# An antibody Fv against a Streptomyces DUF5133 protein

An arginine projects from a helix of the target, a DUF5133 domain-containing protein from Streptomyces, and meets both chains of the starting antibody Fv. All structures and binding effects described here come from computation, not measurement.

Target sequence: MLMPDTSVITRLIARYRAQEHYVLAAPHDDSARRRFEDTAYTLCVLMCERTARDALLAAETYVGRRIRSAAPAVGEGAASGGR

Starting design: VH: EVQLVESGGGLVQPGGSLRLSCAASGFTFSDNFMNWVRQAPGKGLEWVGEIFNKSFPYTTHYAESVKGRFTISRDDSKNSLYLQMNSLKTEDTAVYYCAREGYEFDDDGFDHDPLGPWGQGTTVTVSS VL: DIVMTQTPLSLSVTPGQPASISCKSSQSLLLGDGNTYLNWVLQKPGQSPQRLIPEASNRASGVPDRFSGSGSGTDFTLKISRVEAEDVGVYYCMQSLKWFTFGQGTKLEIK

This is the structural model for those sequences.
Amino acid sequence: MLMPDTSVITRLIARYRAQEHYVLAAPHDDSARRRFEDTAYTLCVLMCERTARDALLAAETYVGRRIRSAAPAVGEGAASGGR
Amino acid sequence: EVQLVESGGGLVQPGGSLRLSCAASGFTFSDNFMNWVRQAPGKGLEWVGEIFNKSFPYTTHYAESVKGRFTISRDDSKNSLYLQMNSLKTEDTAVYYCAREGYEFDDDGFDHDPLGPWGQGTTVTVSS
Amino acid sequence: DIVMTQTPLSLSVTPGQPASISCKSSQSLLLGDGNTYLNWVLQKPGQSPQRLIPEASNRASGVPDRFSGSGSGTDFTLKISRVEAEDVGVYYCMQSLKWFTFGQGTKLEIK
Repeated sequence: MLMPDTSVITRLIARYRAQEHYVLAAPHDDSARRRFEDTAYTLCVLMCERTARDALLAAETYVGRRIRSAAPAVGEGAASGGR
Repeated sequence: EVQLVESGGGLVQPGGSLRLSCAASGFTFSDNFMNWVRQAPGKGLEWVGEIFNKSFPYTTHYAESVKGRFTISRDDSKNSLYLQMNSLKTEDTAVYYCAREGYEFDDDGFDHDPLGPWGQGTTVTVSS
Repeated sequence: DIVMTQTPLSLSVTPGQPASISCKSSQSLLLGDGNTYLNWVLQKPGQSPQRLIPEASNRASGVPDRFSGSGSGTDFTLKISRVEAEDVGVYYCMQSLKWFTFGQGTKLEIK
């Protein structure tokens, strides 16, 4: 299956982070929790991961690699995972 | 309440430059992606470009019609979005809106609208 | 780029009558997640654009239920069951799958 545009994945990451932040602050809001679970499911499907945590990490890695490859290289031997 | 206020519009000759500003309040500006959208007189809406937040480290994207001439930037400490317009053409004449991209928190929870709310706009006129 | 085409470009409606606006995309706006990346935006006279119906059919907060959106893939429709005077303005469809692209707009007027 072809990967969606980076723009779609980036917006999903941002939505997931905002929804997670809100749900933790308002745990009784069932509607918000369902929307958060839907976003998590979407990330799992698109990134082919079984958990939201792994899907989010994979999505962030995917977006970060594409941003990094579009920019001039900065220093050799840089620490891994750097942003 | 969420507010977006554009400024810096005016009259400029072809080939000139202008810098637009958008002052934001009522939401966590630094978390949001921000966009510029323009509307030529009597015409429809045209997306100009987007800037991501710090986490996607302020990466920008532009419509082909402005690529290479316009630059979007932001200053999260001032809750401000900017549009630097160079090499202006008569077809750049428009009302320029800033718009928040993504989600918002209100009493009813999340909003899935990819663009909104919008500012009231600032008018740029490019004529000889 | 994804091209968005609206029909009609202008619409005159007697108050209380229905209205229907069509939007077609040059590519499918349906993603493998089951979501549809089509949005409706309204610009009332002298005002900034405002959200109307994100994700094809999800009315934004405060939008009357006489507005409904439908469609999937490449063909979308906005319907107003009973047009009122405050509904005048220009209606845009917008795709959000690959950056953003607007349709030409449909101007709604009252006869």

That arginine is Arg11. Numbering is sequential along each chain. Binder residues are marked heavy or light, and all others belong to the target. Each mutant is made from and compared with the current lead, initially the starting design.

## The light chain near Val8 and Arg11

Light Tyr37, in CDR-L1, rests against Val8. Does phenylalanine in its place reduce binding?

Prediction: No, binding is expected to hold, and the lead stays. The pose shifts and the new ring only grazes Leu12, suggesting that the hydroxyl is dispensable.

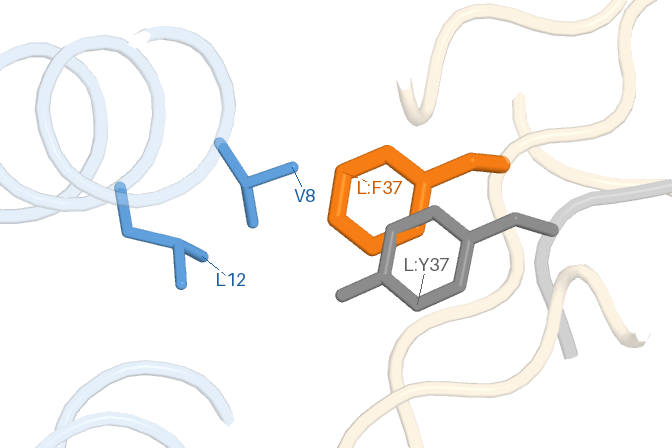
Phenylalanine (orange) in place of light Tyr37 (gray), with target Val8 and Leu12 (blue). Only one of the repeated predictions is pictured each time, with dashes for its possible hydrogen bonds; some don't hold up in repeat predictions, and the text doesn't count them.

Light Ser96, in CDR-L3, makes a backbone hydrogen bond to Arg11. Is glutamine in its place affinity-enhancing, affinity-reducing or neutral?

Prediction: Neutral as modelled, and not adopted. Glutamine barely reaches Arg11 in a shifted pose, but new contacts elsewhere with Val8 and Gln19 may compensate.

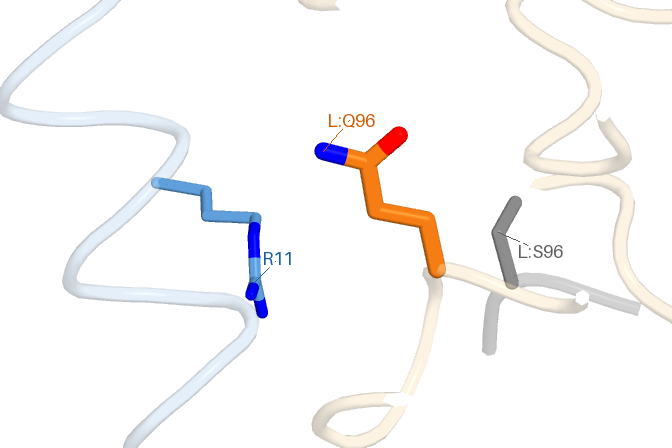
Glutamine in place of light Ser96, with target Arg11.

## The heavy-chain rings around Ala14

Heavy Phe33, in CDR-H1, lies against Thr10, Arg11 and Ala14. Does tyrosine in its place make the association less stable?

Prediction: Yes, computed stability falls, and phenylalanine stays. No reliable pose emerges, though the added hydroxyl may be hard to bury against the helix.

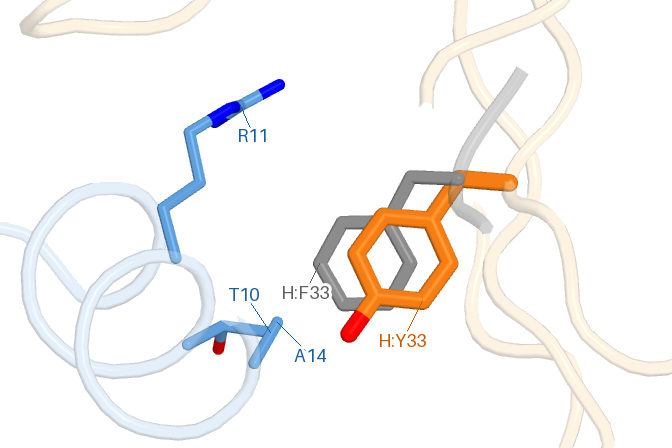
Tyrosine in place of heavy Phe33, with target Thr10, Arg11 and Ala14.

Heavy Tyr103, in CDR-H3, covers Ala14 and Arg15. Is threonine in its place worthwhile?

Prediction: Probably not; binding is predicted to fall, so the lead stands. The pose is too uncertain to show why, although a beta-branched residue might suit this loop poorly.

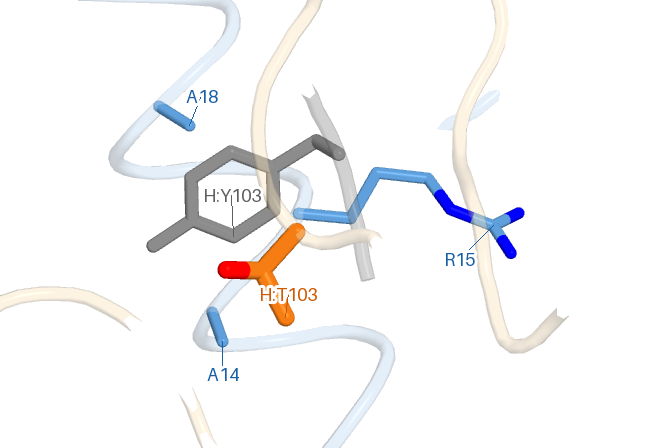
Threonine in place of heavy Tyr103, laid onto the lead's pose, with target Ala14, Arg15 and Ala18.

One mutant combines threonine in place of heavy Phe33 with lysine in place of heavy Phe105, a CDR-H3 residue touching Ala18 and Tyr22. Is the pair favourable for binding?

Prediction: No, it is modelled as unfavourable and is dropped. There is no dependable pose. Losing two rings plausibly costs nonpolar packing, but neither change can be blamed alone.

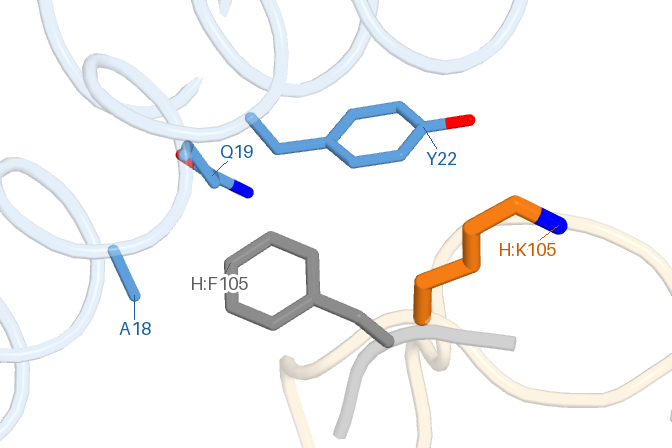
Lysine in place of heavy Phe105, with target Ala18, Gln19 and Tyr22.

## The surface from Asp5 to Arg35

Heavy Phe110 (CDR-H3) contacts Ala18, Gln19 and Arg35, while light Lys98 (CDR-L3) meets Asp5. How is recognition affected by glutamate in place of heavy Phe110 plus tyrosine in place of light Lys98?

Prediction: Modelled recognition is essentially the same, and neither change is kept. In a shifted pose, tyrosine still meets Asp5, and glutamate forms a salt bridge with Arg35 that may offset the lost packing.

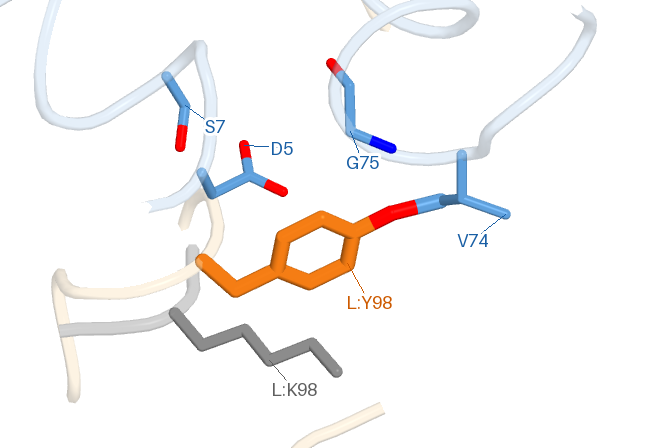
Tyrosine in place of light Lys98, with target Asp5, Ser7, Val74 and Gly75.

Heavy His112, in CDR-H3, only brushes Arg15. Does tryptophan in its place reduce binding?

Prediction: No, predicted binding increases, and this mutant becomes the current lead. The pose shifts, tryptophan settles against Arg11 and Ala14, and heavy Tyr103 leaves Ala14. The larger ring probably fills space that histidine leaves open.

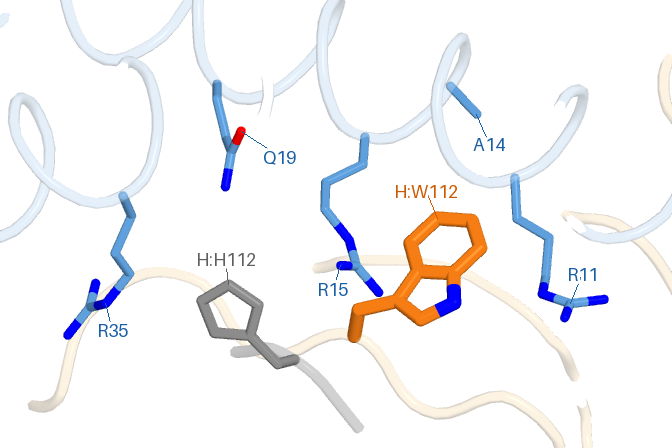
Tryptophan in place of heavy His112, with target residues including Arg11, Ala14 and Arg15.

In this lead, heavy Phe33 touches Thr10 and Arg11. Is tyrosine in its place now affinity-enhancing, affinity-reducing or neutral?

Prediction: Strongly affinity-reducing in the calculation, and rejected. Again no trustworthy pose appears. Losses in two backgrounds suggest that this spot tolerates a hydroxyl poorly.

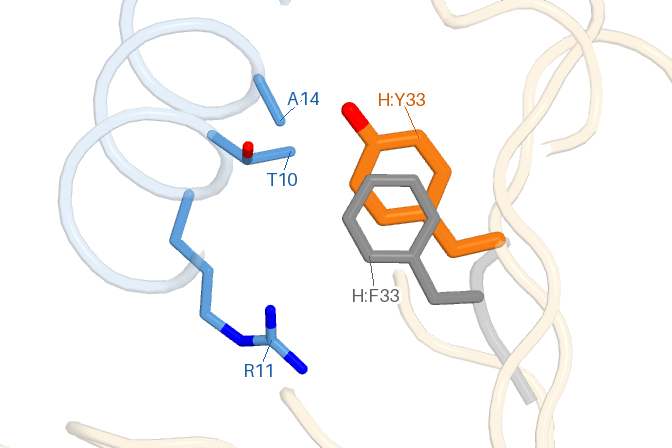
Tyrosine in place of heavy Phe33, with target Thr10, Arg11 and Ala14.

## CDR-H2 and CDR-L3

Heavy Pro57, in CDR-H2, leans on Ile67, and light Ser96 retains its backbone bond to Arg11. Does glycine in place of heavy Pro57, with aspartate in place of light Ser96, destabilise the association?

Prediction: No, computed stability is about the same, and the lead is unchanged. The pose moves, glycine scarcely reaches Ile67, and aspartate finds no lasting partner. Neither original contact appears essential.

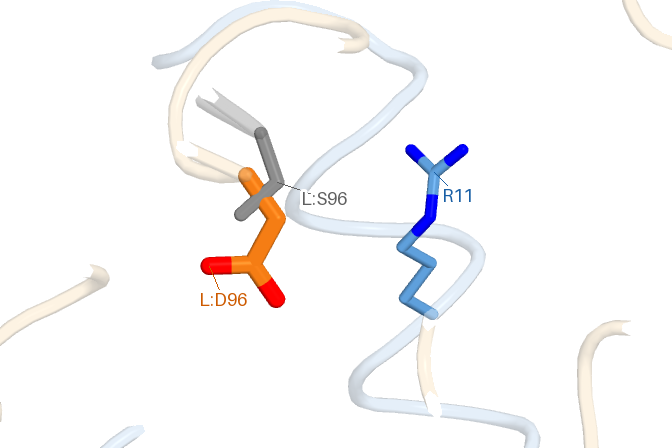
Aspartate in place of light Ser96, with target Arg11.

Heavy Ser55 (CDR-H2) grazes Arg17, while light Trp99 (CDR-L3) lies against Ser7 and makes a backbone hydrogen bond to it. Is aspartate in place of heavy Ser55, with histidine in place of light Trp99, worthwhile?

Prediction: Probably, yes. A gain in binding is predicted, and both changes enter the lead. Each new residue only brushes the target, but heavy Glu50 gains a salt bridge to Arg11 as light Ser96 loses its bond there. That bridge, or negative charge near Arg17, may help; neither change can be credited alone.

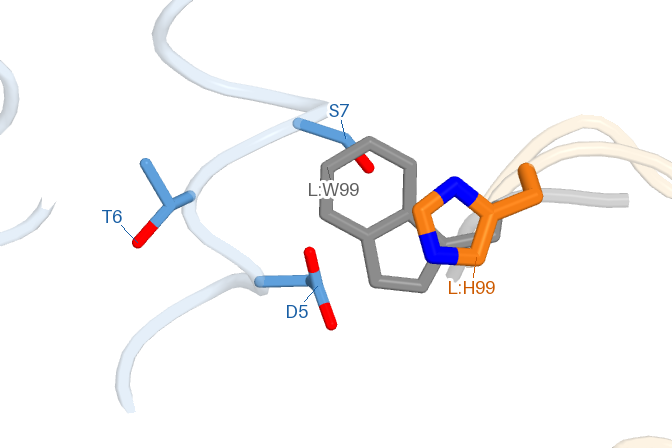
Histidine in place of light Trp99, with target Asp5, Thr6 and Ser7.

## CDR-H3 and CDR-L1

Heavy Tyr103 now rests on Arg15 and Ala18. Is proline in its place favourable for binding?

Prediction: Yes, it is modelled as favourable and joins the lead. Proline hardly touches Ala18, and heavy Phe33 leaves Arg11, but light Leu31 gains Val8 and Leu12, and light Gly32 makes a backbone hydrogen bond to Thr42. Since threonine also removes the ring yet fares worse in the starting design, proline's backbone constraint may be what matters.

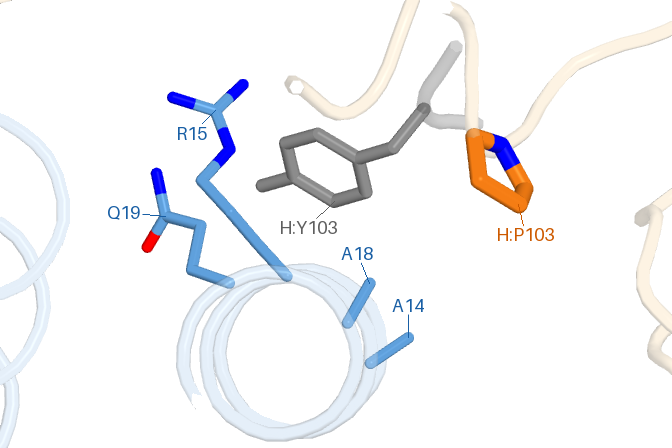
Proline in place of heavy Tyr103, with target Ala14, Arg15, Ala18 and Gln19.

Light Asp33, in CDR-L1, meets Thr42 through packing and a backbone hydrogen bond. How does histidine in its place affect recognition?

Prediction: Recognition is expected to improve, and this mutant becomes the current lead. Histidine hydrogen-bonds to Asp38 and lies against Tyr41. As the pose shifts, light Leu31 and light Asn35 take over bonding to Thr42, and heavy Asp111 gains a salt bridge with Arg15. Replacing a negative charge near Asp38 with a hydrogen-bond donor probably helps.

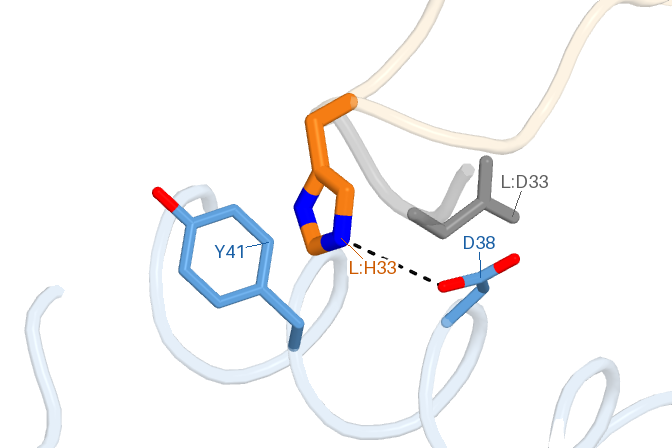
Histidine in place of light Asp33, with the old binder laid onto the new pose beside target Asp38 and Tyr41.

## The heavy chain along the Arg11 helix

Heavy Asn35, in CDR-H1, barely reaches Arg11. Does glutamine in its place reduce binding?

Prediction: No, predicted binding holds, and asparagine stays. The longer amide still only grazes Arg11, and new contacts elsewhere with Arg35 and Ala18 bring no net gain.

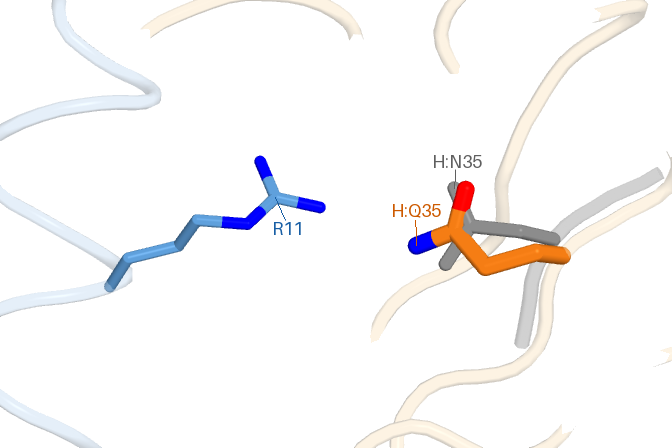
Glutamine in place of heavy Asn35, with target Arg11.

Heavy Phe56, in CDR-H2, spans Thr10, Ile13 and Ala14. Does leucine in its place make the association less stable?

Prediction: Yes, the modelled association weakens, so the change is dropped. Leucine keeps only Thr10, suggesting that this patch needs the ring's breadth as well as its nonpolar character.

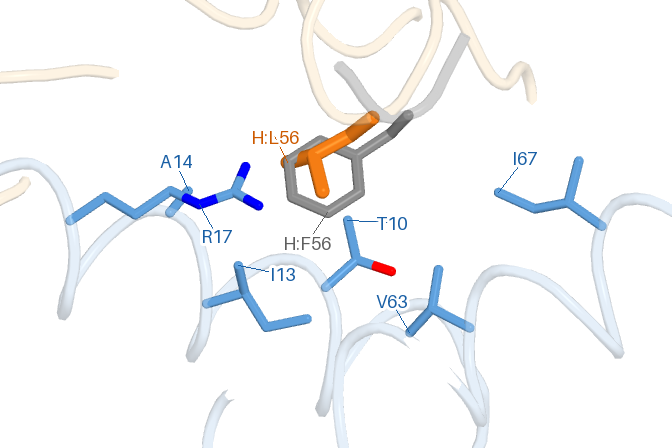
Leucine in place of heavy Phe56, with target residues including Thr10, Ile13 and Ala14.

Heavy Phe110 now covers Ala18, Gln19 and Tyr22, with a backbone hydrogen bond to Arg35. Heavy Asp111 forms salt bridges with Arg15 and Arg35 and hydrogen-bonds to Gln19. Does isoleucine in place of heavy Phe110, with serine in place of heavy Asp111, destabilise the association?

Prediction: No, computed stability is about the same, and the lead stands. Isoleucine keeps Tyr22 and serine keeps Gln19. Both salt bridges disappear, perhaps balanced by new hydrogen bonds elsewhere to Ser31 and Thr39.

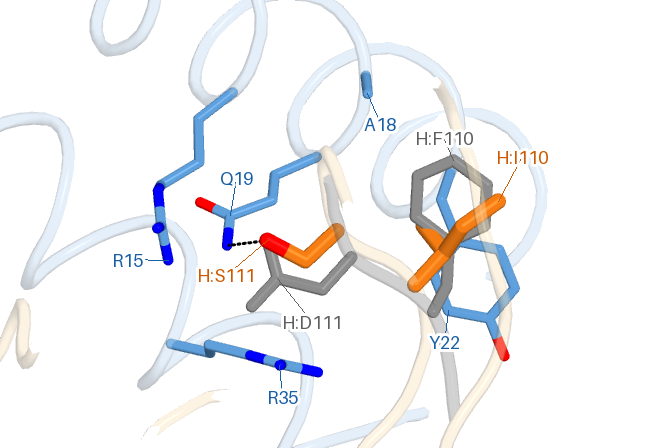
Isoleucine in place of heavy Phe110 and serine in place of heavy Asp111, with target Arg15, Ala18, Gln19, Tyr22 and Arg35.

## The whole interface

The best design carries heavy Asp55, heavy Pro103, heavy Trp112, light His33 and light His99. It is predicted to bind far better than the start, with moderate confidence in its modelled interface.

Final design: VH: EVQLVESGGGLVQPGGSLRLSCAASGFTFSDNFMNWVRQAPGKGLEWVGEIFNKDFPYTTHYAESVKGRFTISRDDSKNSLYLQMNSLKTEDTAVYYCAREGPEFDDDGFDWDPLGPWGQGTTVTVSS VL: DIVMTQTPLSLSVTPGQPASISCKSSQSLLLGHGNTYLNWVLQKPGQSPQRLIPEASNRASGVPDRFSGSGSGTDFTLKISRVEAEDVGVYYCMQSLKHFTFGQGTKLEIK

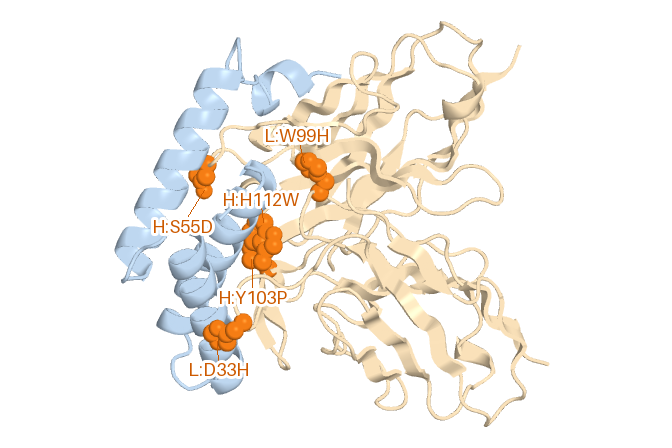
The final complex, with the target pale blue, the binder pale orange and side chains that differ from the start as orange spheres.

The predictions favour broad rings against the Arg11 helix: phenylalanine at heavy 33 and 56 over Thr10 and Ala14, and tryptophan at heavy 112 beside Ala14 and Arg15. They also favour proline at heavy 103, histidine at light 33 facing Asp38 and Tyr41, and heavy Asp55 together with light His99.

Acidic side chains meet the arginines: heavy Glu50 and heavy Glu101 pair with Arg11, and light Glu55 with Arg15, though none is tested directly. Heavy 110 and 111 appear more tolerant than their contacts suggest. The predictions argue against tyrosine at heavy 33, leucine at heavy 56, threonine at heavy 103, and polar replacements for the rings at heavy 33 and 105 together.